Edits to a nanobody directed at a Hahella DUF721 protein

The target was a DUF721 domain-containing protein from Hahella. Its site combined a polar helix, a loop bearing charged and aromatic side chains, and neighbouring strands.

Target sequence: MINQLQQLFAHGLPDSLKESVQFAGEQNGKITVVVPNALVANQVRMNQHEILRSLRQFKEFEFVYQITPRVKPITEKPKPKNKTSPISTRTAELLLQEAEYCNDEELRKVLESLASHAK

Starting nanobody sequence: EVQLVESGGGLVQAGGFLRLSCELRGSTVGIYSMAWFRQAPGKEREFVAGMRSDGSTREFVKGRFTISRDNAKSTVYLQMSSLKPEDTAIYFCARTVKYYEGGYYYGDMYWGRGTQVTVSS

Predicted complex (target, then binder):
Amino acid sequence: MINQLQQLFAHGLPDSLKESVQFAGEQNGKITVVVPNALVANQVRMNQHEILRSLRQFKEFEFVYQITPRVKPITEKPKPKNKTSPISTRTAELLLQEAEYCNDEELRKVLESLASHAK
Amino acid sequence: EVQLVESGGGLVQAGGFLRLSCELRGSTVGIYSMAWFRQAPGKEREFVAGMRSDGSTREFVKGRFTISRDNAKSTVYLQMSSLKPEDTAIYFCARTVKYYEGGYYYGDMYWGRGTQVTVSS
Repeated sequence: MINQLQQLFAHGLPDSLKESVQFAGEQNGKITVVVPNALVANQVRMNQHEILRSLRQFKEFEFVYQITPRVKPITEKPKPKNKTSPISTRTAELLLQEAEYCNDEELRKVLESLASHAK
Repeated sequence: EVQLVESGGGLVQAGGFLRLSCELRGSTVGIYSMAWFRQAPGKEREFVAGMRSDGSTREFVKGRFTISRDNAKSTVYLQMSSLKPEDTAIYFCARTVKYYEGGYYYGDMYWGRGTQVTVSS
């Protein structure tokens, strides 16, 4: 379910980039994102180190080492904004299940915090 | 300060096997995970196998490459079998250390120098 990865990825972005950088996938330690223009792509590159180190707190992104921005100009009608929304109850349950087995107190607190955003 | 030292690379015939070692030298305090990556000439680096802090594993070359750990020796291994010429690459050990600083959680990645694996046909 890609929805979980998208929610976690957004957690690692600076607020200024959250609405312009779209998670496209992760493969073999490399994350691909879609951005609207070269300015945003450069901002992703400039912030890559900080974004990656924030993401590695999560099990799903523990081995990521690179983010590749791909520019795709917005040429379609406006999309509804996807605000940072609460995660689903099912996603919260999966995060809490993972936290239960985590022997890292600091990581467990992060997982529990993410789960608390369920509706 | 932790240093990662890879060893065990070399030349091997197709169908053969090798075991790579990654020794962690220095302080290993904290929560960390270990991984192997590889980079073939002219190609981008890619994830091969990893072991998370909870002991769970993720393997890209499933069935042929196995990651394991010997805590007494502070060493992580990559057991490689049924080797193919396309496995020829520099293999890098990496360590991700998780910590909390300034109100945020982080995972910093540290790399070894790599060990060459060459598989001849």

All structures and outcomes were computed predictions, and none was confirmed by experiment. Numbering ran sequentially along each chain, without an antibody scheme.

In the starting model, the nanobody's three binding loops (CDR1 to CDR3) and framework surrounded target Phe63. Binder Ser33, Arg52 and Lys98 engaged target Glu62, CDR3 lay against target Arg53, Arg56 and Gln57, and the framework covered target Tyr65. Each mutant was compared with the parent sequence, meaning the best nanobody up to that point.

1. Ser33→Trp + Ser56→Gln + Tyr106→Glu scored far below the parent sequence. Binder Ser33 had hydrogen-bonded to target Glu62, binder Tyr106 had rested on target Arg53, and binder Ser56 had lacked a steady partner. The mutant could not be placed reliably, so crowding by tryptophan was only one possible cause.

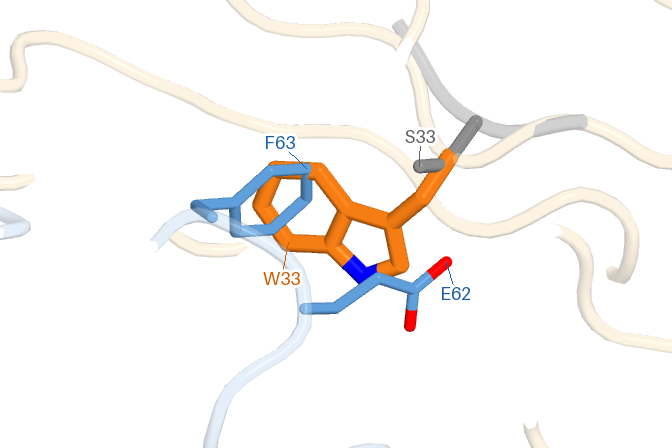
Ser33→Trp overlaid on the earlier pose near target Glu62 and Phe63, with the old side chain gray, the new one orange and target residues blue. In every panel, a dashed line is a polar contact in that particular model; the description keeps to bonds found in a majority of the models.

2. Predicted affinity was lower for Ile31→His + Lys98→Arg + Glu101→Trp. Arginine kept the salt bridge to target Glu62 and added a hydrogen bond to the backbone of target Gln57, while binder position 31 stayed unengaged. Removing binder Glu101, which had grazed target Arg53, may have cost some charge attraction, but the contacts gave no clear explanation.

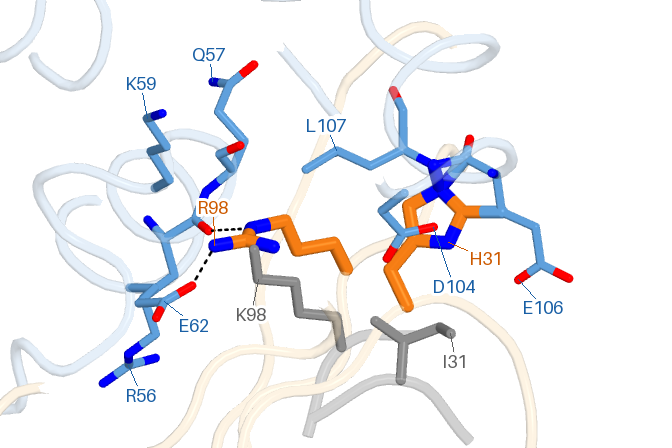
Lys98→Arg and Ile31→His, with target Arg56, Gln57, Lys59 and Glu62.

3. Ser33→His was predicted to diminish binding. This CDR1 residue lost its hydrogen bond to target Glu62 and its packing against target Glu62 and Phe63, touching target Glu100 instead. The backbone hydrogen bond between binder Phe47 and target Asn28 also disappeared, suggesting that the ring could not fit in serine's place without shifting the interface.

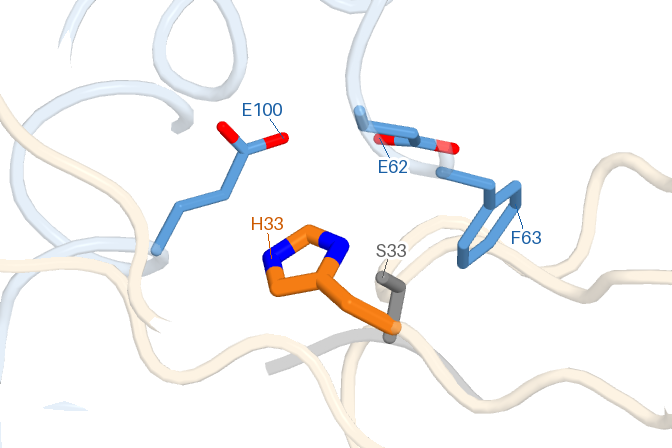
Ser33→His, with target Glu62, Phe63 and Glu100.

4. With Ile31→Lys + Arg52→Glu + Tyr105→Phe, computed binding went down. Binder Lys31 found no steady partner, and phenylalanine kept the contacts with target Gln57 but lost target Val110. In CDR2, Glu52 formed a salt bridge with target Lys59 but sat near target Glu62, arginine's former partner. Repulsion between the two acids plausibly contributed.

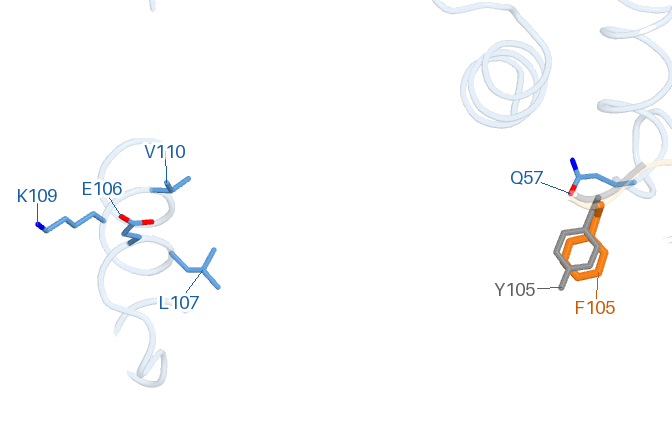
Tyr105→Phe, with target Gln57 and Val110.

5. Ser56→Trp scored below the parent sequence. Neither side chain at this CDR2 position touched the target steadily. However, binder Phe47 lost its backbone hydrogen bond with target Asn28, and binder Tyr105 left target Val110, so the added bulk may have acted indirectly.

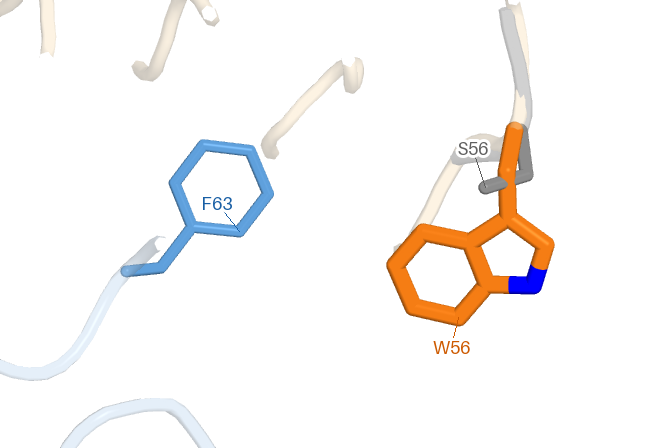
Ser56→Trp, with target Phe63.

6. Ser33→Arg + Lys98→Arg + Asp108→Tyr had lower predicted affinity. Binder Arg98 retained the salt bridge to target Glu62, but binder Arg33 lacked serine's hydrogen bond, and binder Arg52 no longer lay against target Lys59 and Phe63. Binder Glu101 replaced Asp108 as the salt-bridge partner of target Arg53. Disturbance around the target loop was a possible cause, although no edit was isolated.

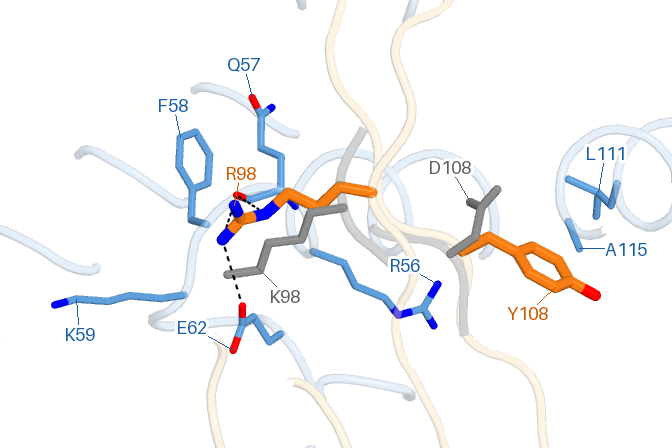
Lys98→Arg and Asp108→Tyr, with target Arg56, Gln57 and Glu62.

7. For Gly50→Val + Tyr100→Trp + Tyr106→Glu, computed binding went down sharply, and no dependable arrangement emerged. Binder Gly50 had just brushed target Phe63, perhaps leaving no room for valine, whereas binder Tyr100 had been unengaged. As in mutant 1, the aromatic ring lying on target Arg53 was also removed.

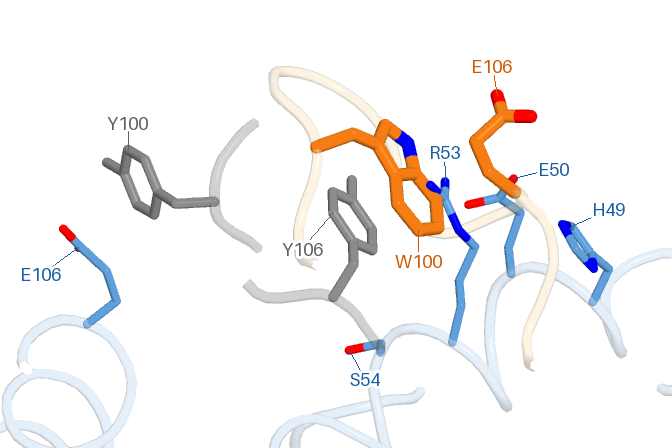
Tyr100→Trp and Tyr106→Glu on the earlier pose, with target Glu50, Arg53 and Ser54.

8. Thr96→Ile was predicted to boost binding. This CDR3 position exchanged contact with target Arg56 for contact with target Phe63, and binder Met109 gained target Tyr65. A hydrocarbon side chain probably suited the aromatic ring better than threonine's hydroxyl, outweighing losses such as the backbone hydrogen bond from binder Tyr105 to target Gln57. The edit was carried forward.

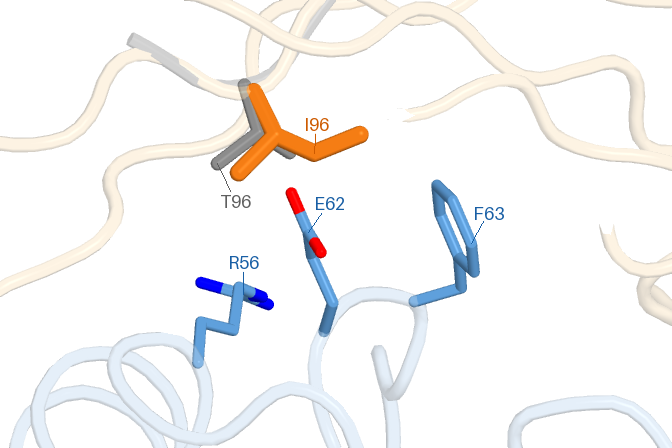
Thr96→Ile, with target Arg56, Glu62 and Phe63.

9. Tyr105→Ile left predicted affinity essentially unchanged and was not kept. Isoleucine preserved this CDR3 position's contact with target Gln57 and also reached target Thr91, Leu94 and Leu95, while binder Lys98 gained a salt bridge to target Glu98. Additional contacts thus did not guarantee a better prediction.

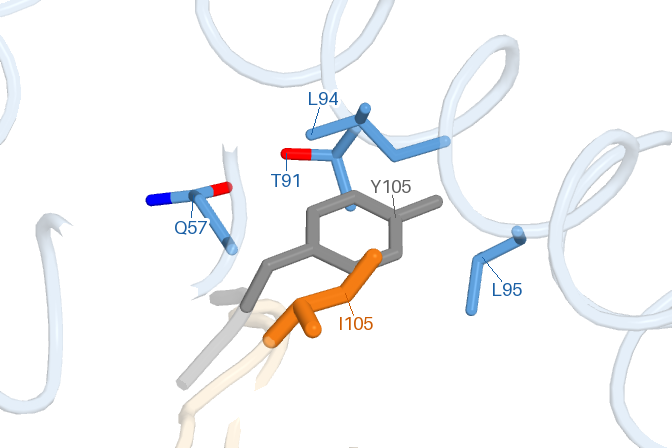
Tyr105→Ile, with target Gln57, Thr91, Leu94 and Leu95.

10. Ser33→Ala + Ala35→Trp + Met109→Tyr scored far below the parent sequence and yielded no trustworthy complex. Binder Ala35 and Met109 had both lined the space around target Phe63, which two large rings may have overfilled. Alanine at binder position 33 also lacked the hydroxyl that had bonded to target Glu62.

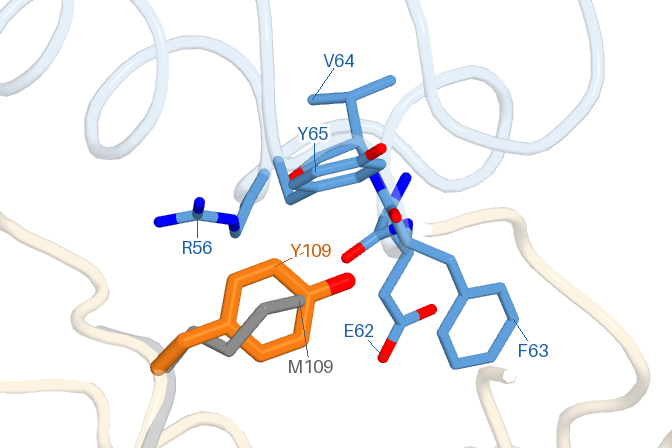
Met109→Tyr on the earlier pose, with target Arg56, Phe63 and Tyr65.

11. After Ile96→Leu, predicted affinity was lower. Leucine touched target Arg56 and Glu62 in place of target Phe63, and binder Met109 lost target Tyr65. Because the two isomers have the same size and similar hydrophobicity, isoleucine's branching close to the backbone probably gave the better fit.

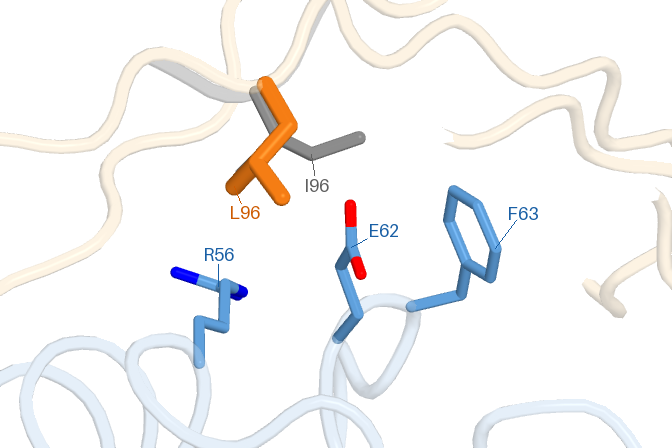
Ile96→Leu, with target Arg56, Glu62 and Phe63.

12. Arg52→Tyr + Tyr105→Thr + Met109→Arg scored about level with the parent sequence, which was retained. Tyrosine covered target Lys59, Glu62 and Phe63 without the former salt bridge, and threonine still met target Gln57. Binder Arg109 gave up methionine's aromatic contacts and brought positive charge near target Arg56, while framework Glu44 and Arg45 lost their target partners. Gains and losses may have cancelled.

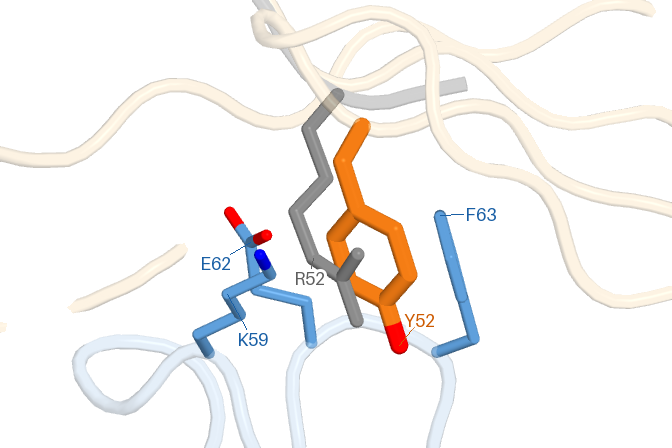
Arg52→Tyr, with target Lys59, Glu62 and Phe63.

13. With Val29→Thr + Arg52→Tyr + Lys98→Leu, computed binding went up, and all three edits entered the parent sequence. Binder position 29 remained unengaged. Tyrosine preserved arginine's hydrogen bond to the backbone of target Lys59 and its packing across target Lys59, Glu62 and Phe63, while leucine touched only target Glu62. Both salt bridges to that glutamate were gone, suggesting that close packing could serve here without charge pairing.

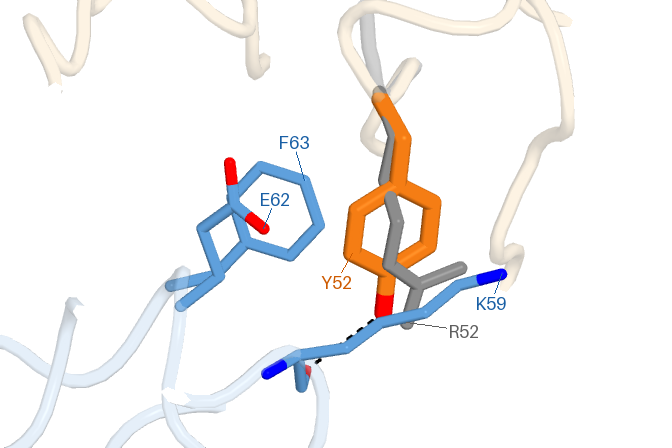
Arg52→Tyr beside target Lys59, Glu62 and Phe63.

14. Tyr100→Ile made no appreciable difference to computed binding and was dropped. Neither residue at this CDR3 position had a steady target contact, which may explain the tolerance. Changes nearby, including a new salt bridge between binder Glu101 and target Arg53, brought no net benefit.

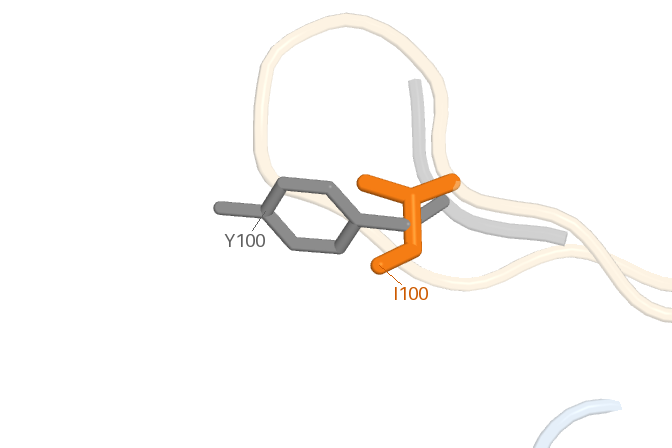
Tyr100→Ile, with no target residue close enough to be drawn.

15. For Tyr99→Trp + Gly107→Gln + Met109→Asp, predicted affinity was much lower, and the nanobody's placement became uncertain. Binder Tyr99 had hydrogen-bonded to target Arg53, and the backbone of binder Gly107 to target Arg53 and Arg56. Glutamine may have obstructed that close approach, and aspartate seemed a poor substitute for methionine against target Phe63 and Tyr65. The effects could not be separated.

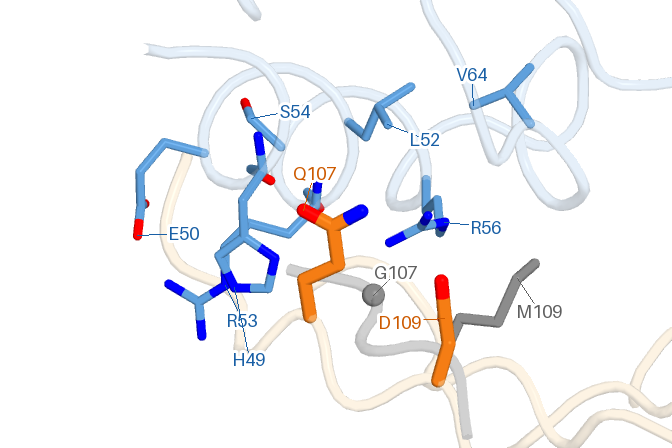
Met109→Asp and Gly107→Gln on the earlier pose, with target Arg53, Arg56 and Val64.

16. Ser33→Val + Tyr52→Gln + Tyr106→Leu was predicted to diminish binding greatly. The edits removed the hydroxyl bonded to target Glu62, the ring spanning target Lys59, Glu62 and Phe63, and the ring against target Arg53. Without a reliable model of the mutant complex, any of these losses could have been responsible.

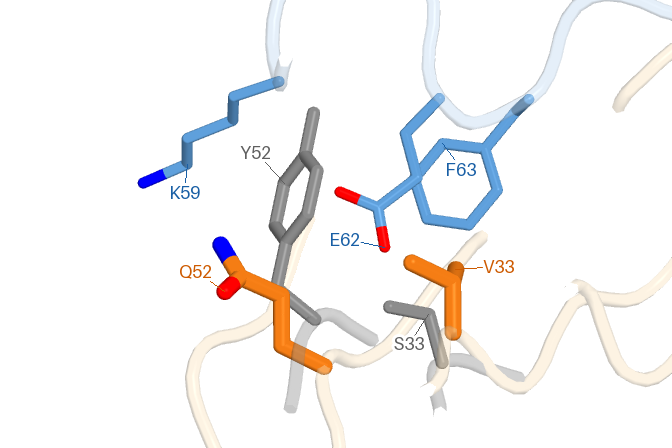
Tyr52→Gln and Ser33→Val on the earlier pose, with target Lys59, Glu62 and Phe63.

17. The reversion Leu98→Lys scored about the same as the parent sequence, so leucine stayed. Lysine restored the salt bridge to target Glu62 and hydrogen-bonded to the backbone of target Gln57, perhaps only repaying the cost of shedding water. The gain in mutant 13 therefore probably came from its other edits, of which only Arg52→Tyr contacted the target.

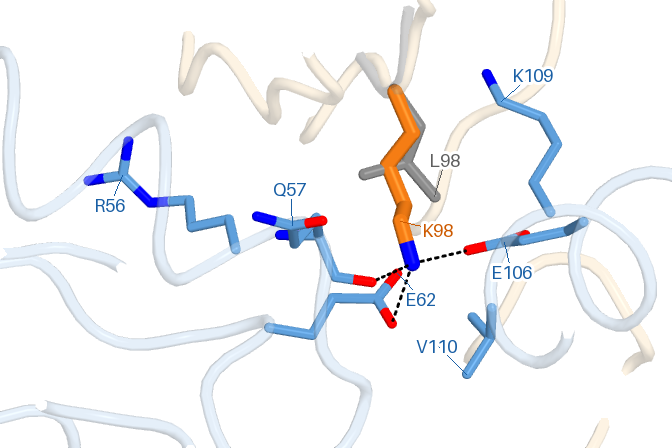
Leu98→Lys, with target Arg56, Gln57 and Glu62.

18. Thr28→Val + Tyr104→His + Tyr105→Gln scored above the parent sequence and replaced it. Binder positions 28 and 104 had no steady contacts before or after, whereas glutamine kept target Gln57 and added target Leu94. Binder Tyr100 gained a hydrogen bond to target Gln97, and binder Glu101 took over from Asp108 in pairing with target Arg53. CDR3 may have settled better against the helices, but no single edit could be credited.

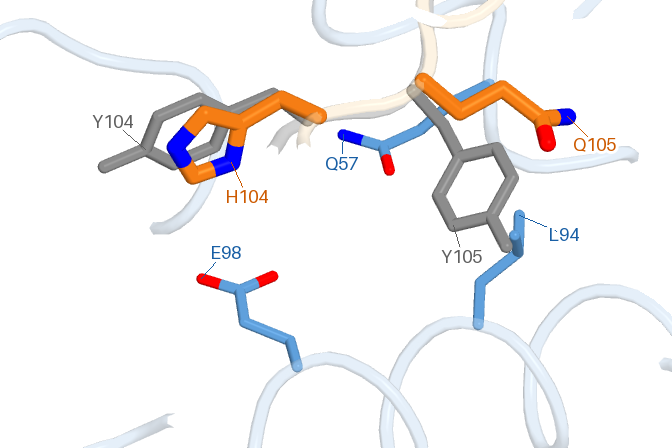
Tyr105→Gln and Tyr104→His, with target Gln57, Leu94 and Glu98.

19. Tyr52→Glu lowered predicted affinity and was not kept. Glutamate still touched target Phe63 and formed a salt bridge with target Lys59, but it lay close to target Glu62, as in mutant 4. Hydrogen bonds from binder Ser56 to target Lys59 and from binder Tyr100 to target Gln97 were lost. A neutral ring apparently suited this mixed-charge surface better than an acid.

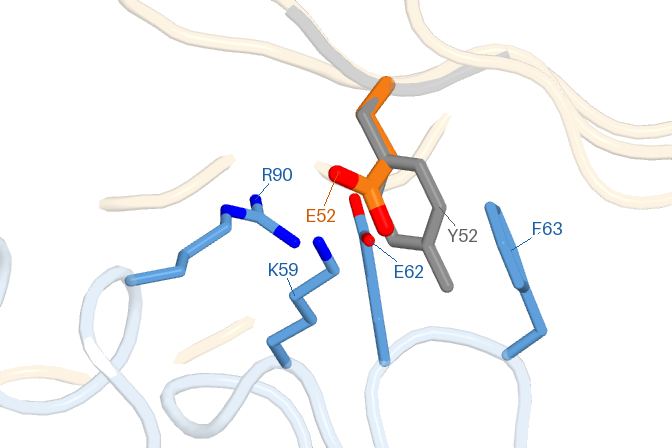
Tyr52→Glu, with target Lys59, Glu62, Phe63 and Arg90.

The best design was mutant 18, which carried Thr28→Val + Val29→Thr + Arg52→Tyr + Thr96→Ile + Lys98→Leu + Tyr104→His + Tyr105→Gln. It scored far above the starting nanobody, and its interface was predicted with confidence.

Final nanobody sequence: EVQLVESGGGLVQAGGFLRLSCELRGSVTGIYSMAWFRQAPGKEREFVAGMYSDGSTREFVKGRFTISRDNAKSTVYLQMSSLKPEDTAIYFCARIVLYYEGGHQYGDMYWGRGTQVTVSS

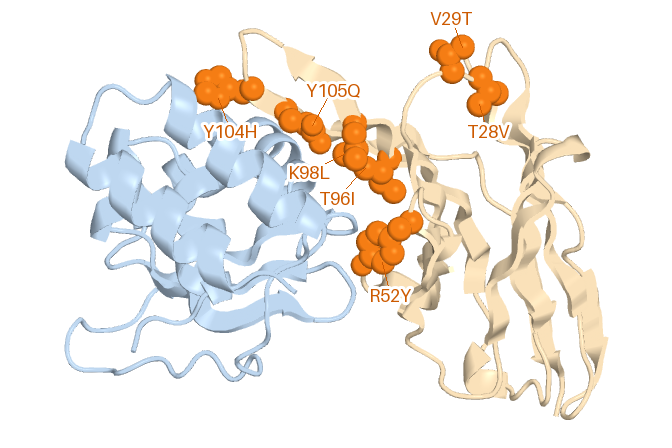
The final complex, with the target pale blue, the binder pale orange and side chains differing from the start as orange spheres.

Overall, the predictions favored a close, largely hydrophobic fit around target Phe63 and Tyr65, supplied by binder Ala35, Phe37, Phe47, Ile96, Met109 and Trp111. At binder position 96, isoleucine was preferred to both threonine and leucine. Beside target Glu62, the favored binder residues were a small hydrogen-bonding serine at 33 and, probably, tyrosine at 52, while 98 accepted lysine or leucine. Against the helix bearing target Arg53, the best binder kept aromatic Tyr99 and Tyr106 and the backbone hydrogen bonds of Gly107, although these were changed only in combination. Binder positions 100 and 105 tolerated substitution. The salt bridges from binder Glu44 and Arg58 to target Lys30 and Glu26, respectively, were present in the final model but never tested directly.

The predictions disfavored replacing binder Ser33, placing an acid at 52 or adding tryptophan at 56. Less certainly, because the evidence came from combined edits, they argued against enlarging binder positions 35, 50 and 107, removing the ring at 106, or putting tyrosine or aspartate at 109.